The target is the Fe2+ transport system protein FeoA from Eubacteriales: MSLNKVEKGKYYKIKSVPDMDILKSLGVRENDTVFKKHTYIWGGPTLLEIDSREIAISNAIASSISVEESEVA

The starting binder is a nanobody, numbered sequentially along its chain: QVQLQESGGGLVQAGGSLRLSCAASGRTSSIYTFGWFRQAPGTEREFVAAIRWSTGSTYYADSVKGRFTISIDKAKNTVYLQMNSLKPEDTAVYYCAAWDRIYGDVGKLYWGQGTQVTVSS

Structure prediction before any mutation:
């Protein structure tokens, strides 16, 4: 499932990410867990929480990240 | 870092008007979108309006279309929310938000501390 399309308010395990150093440095990488807070309809952002940090990514980047639902962080 | 300061909240009778202001300071050069959100007690924070800084393009929640207007004053780094025809259901703490795209498609959403709007019947 694409991260920008999945339900907010849940934890997700990352299955694939684009090869971008900024994502890796922020903890958005394969097998890590993120919490999806929101996707805003006005072109972004998709709002994530990782280790108590809030990160805003564009809908383009969020659509390129695939995830599966996780029950734990 | 971006700091946001809301002002202009208060008590108003139904049918009345208020104008909220949100002044942005700090590193504001990469802000892409300003927005207004609101939260009533016991509810989630909900989207109200947003404006794209560079183009002035605006977006509104259906519940406020035709009644609220978002605008910017670029010289003052300030975003406004003109709220007309206010209803009791508009009562909430109103938060300013700024989507700072520090590095292209990745960044941070900054929040103000909120200003209370109370609409009495």
């Amino acid at each position: 499932m694409s991260l920008n399309k999945v339900e907010k308010g849940k934890y997700y395990k990352i299955k694939s990410v684009p090869d971008m150093d900024i994502l890796k440095s922020l903890g958005v990488r394969e097998n890590d867990t993120v919490f999806k807070k929101h996707t805003y309809i006005w072109g972004g952002p998709t709002l994530l929480e990782i280790d108590s940090r809030e990160i805003a990514i564009s809908n383009a980047i969020a659509s390129s990240i695939s995830v599966e639902e996780s029950e734990v962080a | 870092q971006v700091q946001l300061q809301e002002s202009g909240g208060g008590l108003v009778q139904a049918g009345g008007s208020l104008r909220l202001s949100c002044a942005a300071s700090g590193r504001t050069s990469s802000i892409y979108t300003f927005g207004w959100f609101r939260q009533a007690p016991g509810t989630e924070r909900e989207f109200v309006a947003a404006i794209r800084w560079s183009t002035g393009s605006t977006y509104y929640a259906d519940s406020v279309k035709g009644r609220f207007t978002i605008s910017i004053d670029k010289a003052k780094n300030t975003v406004y929310l003109q709220m007309n025809s206010l209803k009791p259901e508009d009562t909430a703490v109103y938060y300013c938000a700024a989507w700072d795209r520090i590095y292209g498609d990745v960044g941070k959403l900054y929040w103000g501390q909120g200003t209370q709007v109370t609409v009495s019947s």

All structures and binding outcomes here are predictions from modeled complexes, not measurements.

What happens when the nanobody's CDR3 takes Trp99 to Leu and Lys108 to Glu? Predicted affinity increases, and this design becomes the parent for further mutations. Leu99 gives up tryptophan's packing on target Gly44, Pro45, Ala56 and Ser58. Glu108, however, packs against target Arg53 and Ile55 and forms a salt bridge with the arginine, where lysine only grazed the surface. Replacing a like charge with an opposite one plausibly drives the gain.

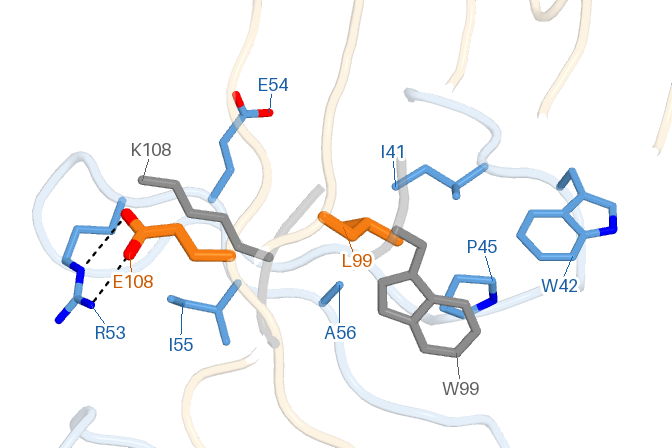
Trp99 to Leu and Lys108 to Glu near target Ile41, Trp42 and Arg53, with old side chains gray, new ones orange and target residues blue. Each close-up shows one of several predicted models, with close polar atoms joined by dashes; some don't hold up in repeat predictions, and the text doesn't count them.

How do Val106 to Ile and Leu109 to Ile, both in CDR3, fare? The pair scores below the parent and is dropped. Ile106 reaches beyond target Ile57 to the helical residues Ile22, Leu23 and Ile61. Ile109 keeps its backbone hydrogen bond to target Glu54 but trades Ile41 for Trp42, and binder Trp111 leaves target Thr39. The altered packing around 109 may outweigh the gains at 106.

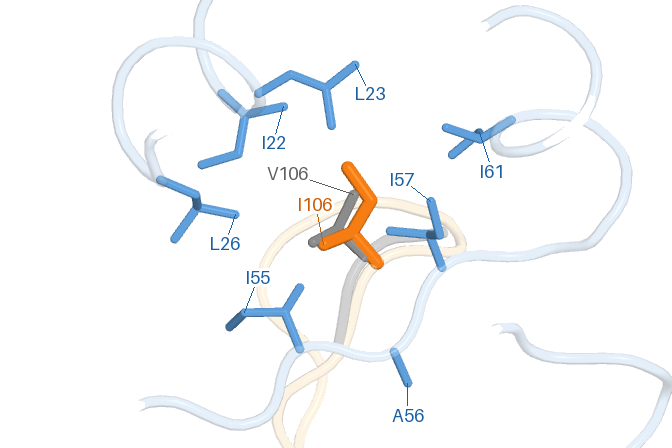
Val106 to Ile beside target Ile22, Leu23, Ile57 and Ile61.

What about Asp105 to Gly with Gly107 to Leu in the same loop? The calculation disfavors them, so the parent stays. Backbone hydrogen bonds to target Ser58 and Ala56 survive, and Leu107 adds packing on Ala56. Gly105, though, loses aspartate's side-chain bond to Ser58 and its packing there and on target Ile61, a possible cost.

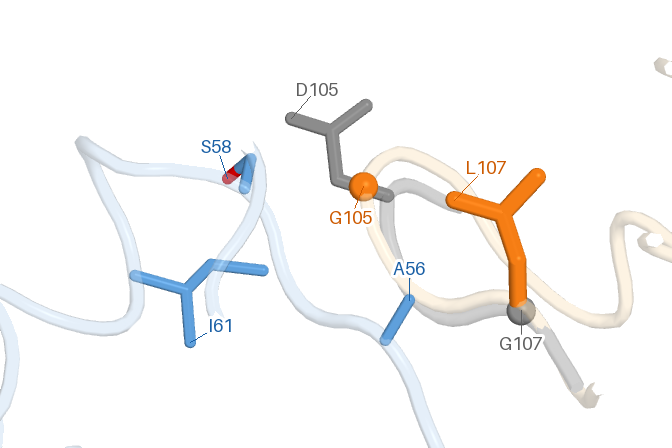
Asp105 to Gly and Gly107 to Leu near target Ala56, Ser58 and Ile61.

What if Asp105 to Gly comes with Trp53 to Arg in CDR2? The predicted effect is negative, and neither is kept. Position 53 has no lasting target contact with either side chain, while Gly105 again retains only its backbone bond to target Ser58. Shedding aspartate's contacts with nothing in their place is the likelier explanation.

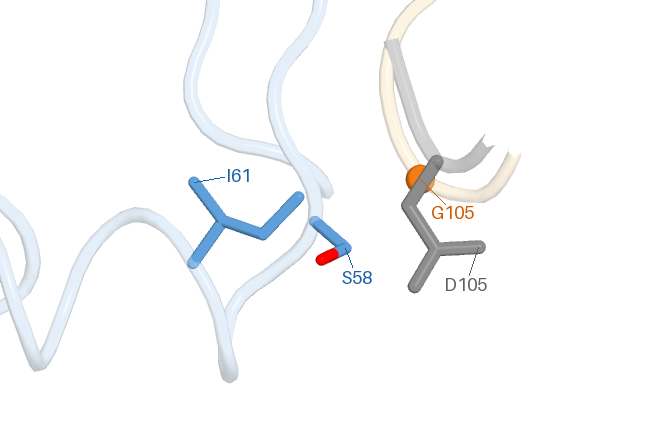
Asp105 to Gly beside target Ser58 and Ile61.

What follows from pairing Trp53 to Arg with Thr33 to Asp in CDR1? Predicted affinity increases greatly, making this the new parent. Threonine only brushed target Trp42, whereas Asp33 packs against it and forms a hydrogen bond, as suits a carboxylate near an indole NH. Binder Phe37 and Leu99 also close on that ring. Arg53 still makes no steady contact, which points to Asp33 without isolating it.

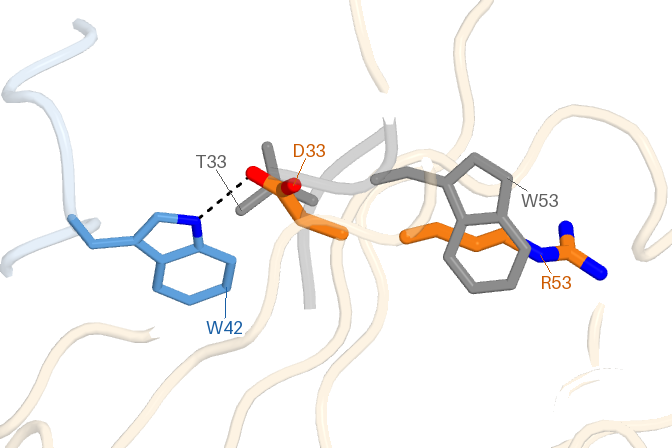
Thr33 to Asp and Trp53 to Arg, shown with target Trp42.

How does the calculation treat Gly35 to Tyr in CDR1 and Ile102 to Leu in CDR3? It strongly disfavors them, and both are discarded. No reliable bound arrangement emerges. In the parent, Gly35 lies at the edge of target Trp42 and Ile102 rests on target Ile22 and Leu26. Tyrosine might crowd the tryptophan, but that is conjecture.

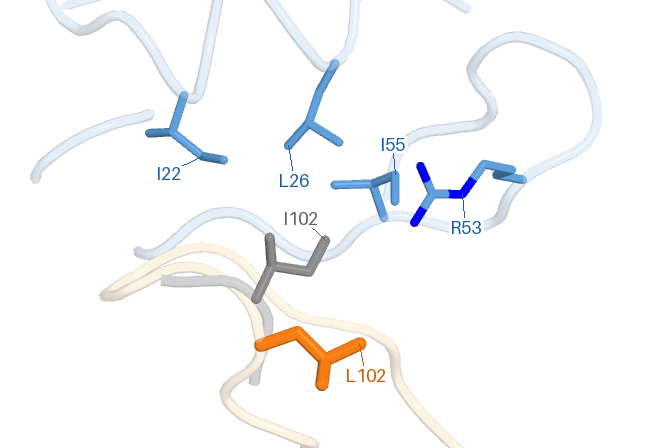
Ile102 to Leu near target Ile22 and Leu26.

What do Ile102 to Val and Tyr103 to Phe do in CDR3? They score far below the parent, which stands. Both still touch target Ile22, but the shorter Val102 no longer reaches Leu26. Binder Phe47, Leu109 and Trp111 also lose target Tyr40, Ile41 and Thr39, respectively, suggesting a wider loosening.

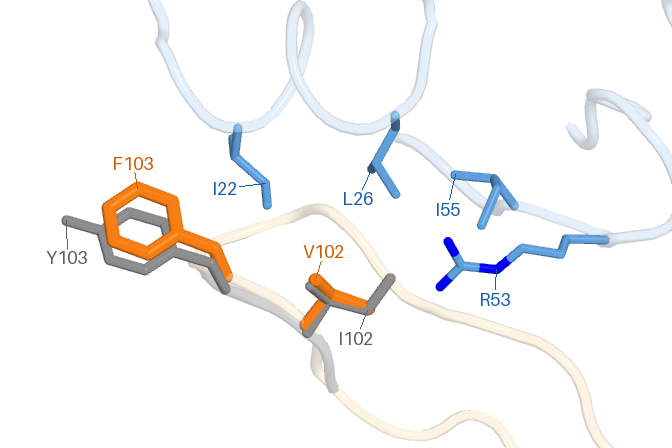
Ile102 to Val and Tyr103 to Phe near target Ile22 and Leu26.

And Asp33 to Gly together with Ile102 to Leu? These are predicted to diminish binding and are set aside. Gly33 loses both the hydrogen bond and the packing on target Trp42, and binder Phe37 leaves the ring too. Leu102 holds target Leu26 but releases Ile22. Either loss could account for the decline.

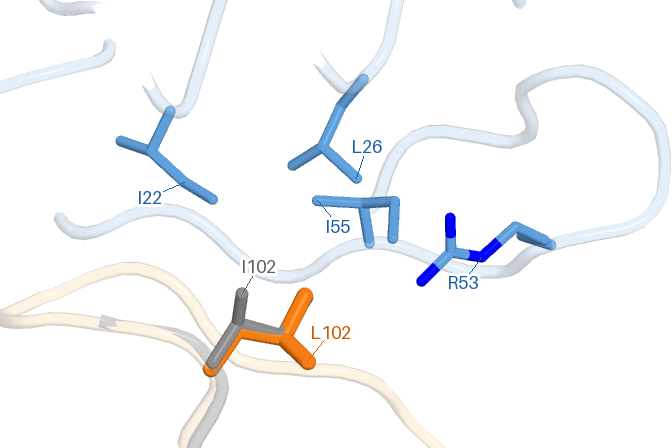
Ile102 to Leu beside target Ile22 and Leu26.

What comes of Phe34 to Asn in CDR1 with Leu109 to Tyr in CDR3? Predicted affinity decreases sharply, so the parent remains. Tyr109 keeps target Leu47 and Glu54 but exchanges Ile41 for Tyr40. Phe34 only skimmed target Trp42, yet in this variant neighboring Asp33 loses its hold on that ring. Phenylalanine may support CDR1 from within, a job that polar asparagine would do poorly.

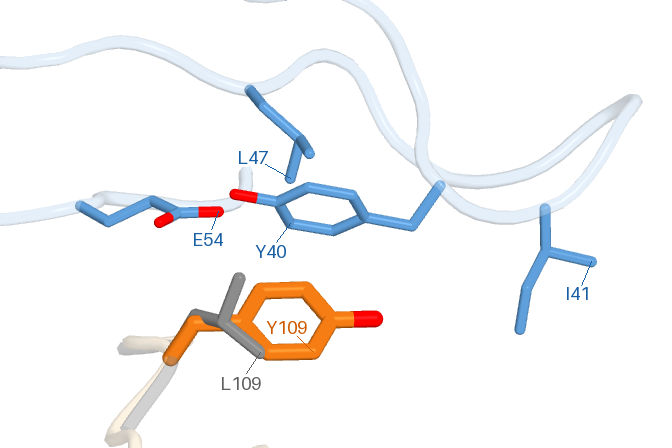
Leu109 to Tyr among target Tyr40, Ile41, Leu47 and Glu54.

How does Asp105 to Gly fare alongside Val106 to Ile? The combination is predicted to boost binding and becomes the parent. Gly105 keeps only the backbone bond to target Ser58, while Ile106 moves from target Ile57 onto Ile22, Leu23 and Ile61. Binder Tyr103 also gains target Met20. Each mutation scored below an earlier parent with other partners, so context seems to matter: glycine's flexibility may let isoleucine settle into this hydrophobic patch.

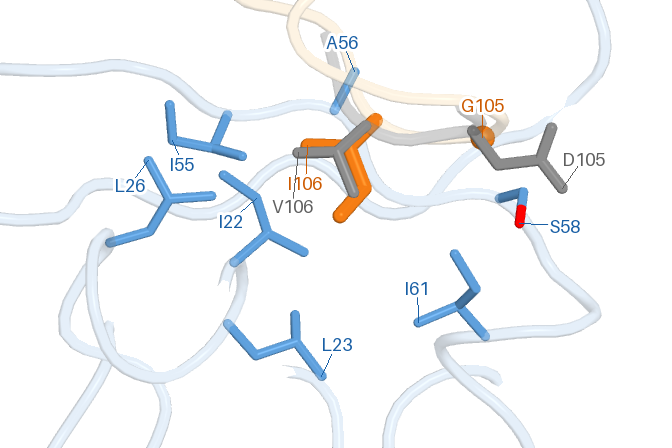
Asp105 to Gly and Val106 to Ile near target Ile22, Leu23, Ser58 and Ile61.

What is the effect of Phe34 to Leu with Ile106 to Ser? The predicted effect is strongly negative, and neither carries forward. The model cannot place this binder with confidence. Small, polar serine seems a poor substitute against target Ile22, Leu23 and Ile61, although the CDR1 mutation could also contribute.

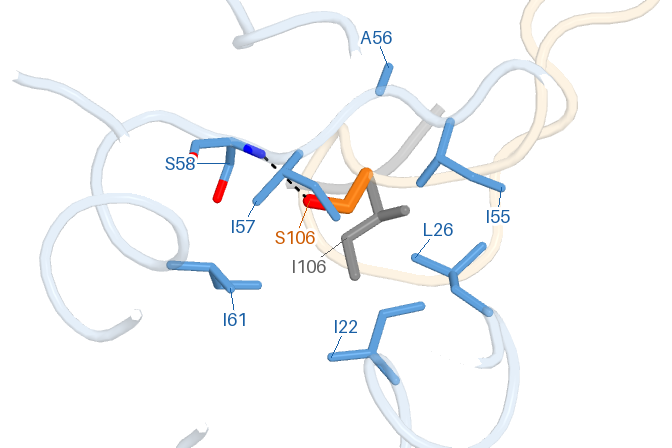
Ile106 to Ser near target Ile22, Ile57 and Ile61.

How about Asp33 to Pro and Leu99 to Asn? This design scores far below the parent and is dropped, with no dependable complex to inspect. Both original side chains press on target Trp42. Proline cannot supply aspartate's hydrogen bond and asparagine is less hydrophobic than leucine, so the grip on that ring probably suffers.

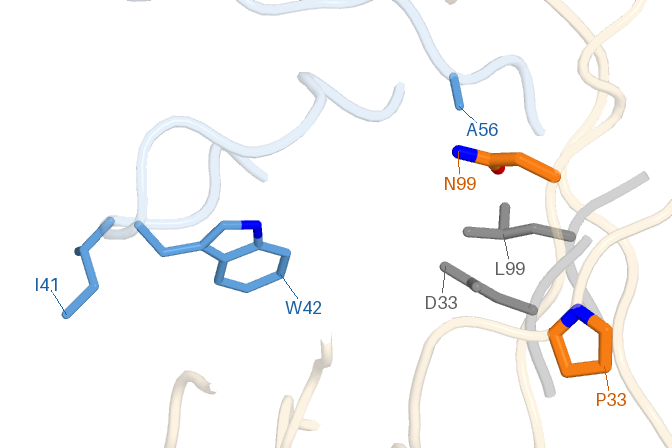
Asp33 to Pro and Leu99 to Asn near target Ile41 and Trp42.

Where do Phe34 to Ile and Tyr103 to Leu lead? Predicted affinity decreases, leaving the parent in place. Ile34 has no steady target contact, Leu103 keeps target Ile22 but misses Met20, and binder Trp111 slips off target Thr39. These modest changes do not reveal which mutation is responsible.

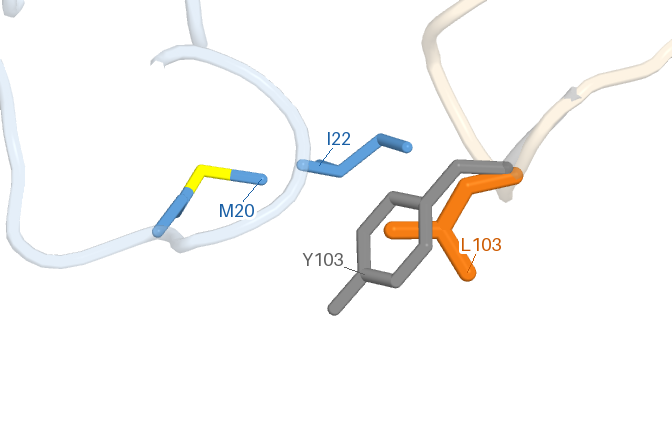
Tyr103 to Leu beside target Met20 and Ile22.

What happens with Tyr59 to Ile in CDR2 and Glu108 to Leu in CDR3? They are predicted to diminish binding greatly and are not retained. Leu108 cannot form the salt bridge and only grazes target Arg53 and Ile55. Ile59 loses tyrosine's firm packing on target Trp42, and binder Asp33 loses its hydrogen bond there. Two separate anchors appear to weaken at once.

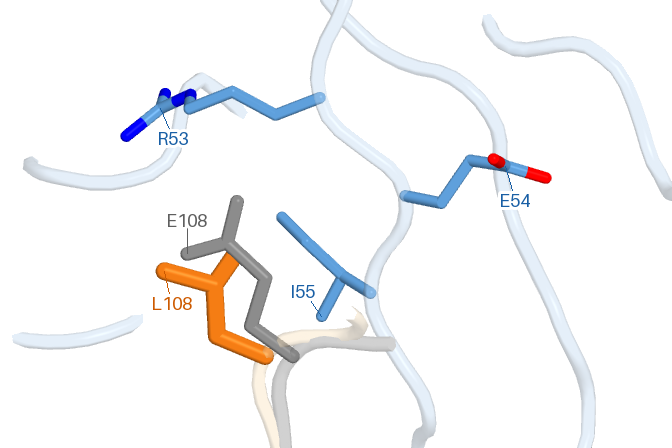
Glu108 to Leu near target Arg53, Glu54 and Ile55.

What does the model make of Asp33 to Glu with Ile102 to Val? The pair is strongly disfavored, and the parent stays. Glu33 still hydrogen-bonds to target Trp42, but neither it nor binder Leu99 now packs on the ring. Val102 keeps target Ile22. Glutamate's extra length may spoil the fit, though Val102 also figured in an earlier large predicted drop.

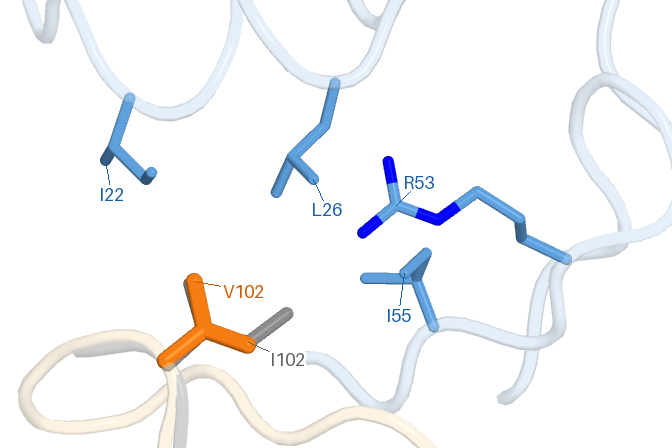
Ile102 to Val near target Ile22 and Leu26.

How do Tyr103 to Ala and Gly107 to Phe compare with the parent? They score about level with it and are not adopted. Ala103 retains target Ile22 but loses Met20, while Phe107 keeps the backbone bond to target Ala56 and adds packing on it. The changes may cancel, or each may matter little.

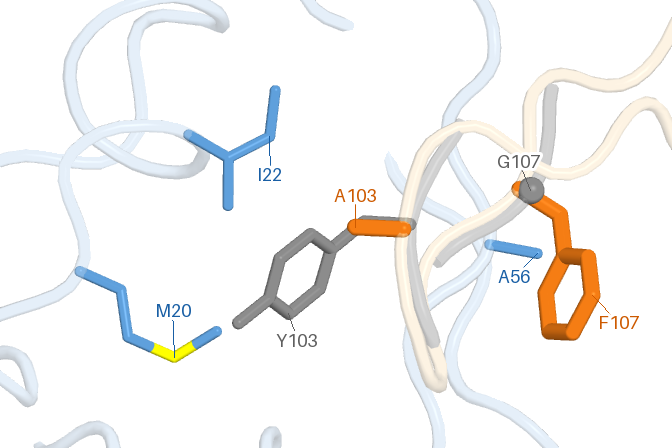
Tyr103 to Ala and Gly107 to Phe near target Met20, Ile22 and Ala56.

What results from Leu99 to Val with Ile106 to Val? Predicted affinity decreases steeply, and both are discarded. No trustworthy binding geometry appears. Shortening both side chains presumably thins the packing on target Trp42 and the helical patch together. Val106 served in earlier parents, but there it had Leu99 or Trp99 and Asp105 for company.

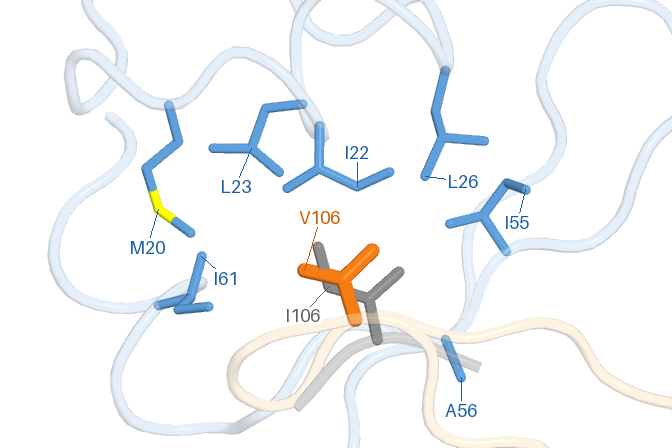
Ile106 to Val near target Ile22, Leu23 and Ile61.

The best design comes from round ten. It carries Asp33, Arg53, Leu99, Gly105, Ile106 and Glu108, has a confidently modeled interface, and scores far above the start: QVQLQESGGGLVQAGGSLRLSCAASGRTSSIYDFGWFRQAPGTEREFVAAIRRSTGSTYYADSVKGRFTISIDKAKNTVYLQMNSLKPEDTAVYYCAALDRIYGGIGELYWGQGTQVTVSS

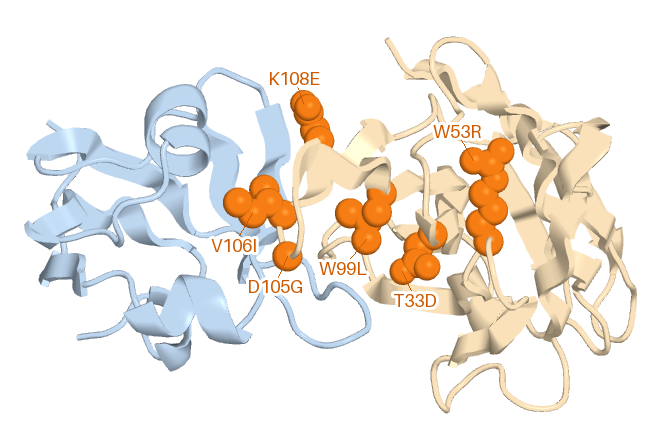
The final complex, with the target pale blue, the binder pale orange and side chains that differ from the start as orange spheres.

The predictions favor a binder that surrounds target Trp42, using a short hydrogen-bonding aspartate at 33, leucine at 99, and Phe37, Phe47, Ala50 and Tyr59. They favor CDR3 backbone bonds from 105, 107 and 109 to target Ser58, Ala56 and Glu54, with an acidic residue at 108 facing target Arg53 and leucine at 109 against target Ile41 and Leu47. The hydrophobic patch around target Ile22, Leu23 and Ile61 is best met by isoleucines at 102 and 106, the latter paired with Gly105, while 103 and 107 appear more tolerant.

Because mutations came in pairs, individual preferences remain inferences. With that caution, the predictions argue against replacing Asp33 or Phe34, adding bulk at 35, removing the ring at 59 or the charge at 108, and putting shorter or polar side chains at 99, 102 or 106.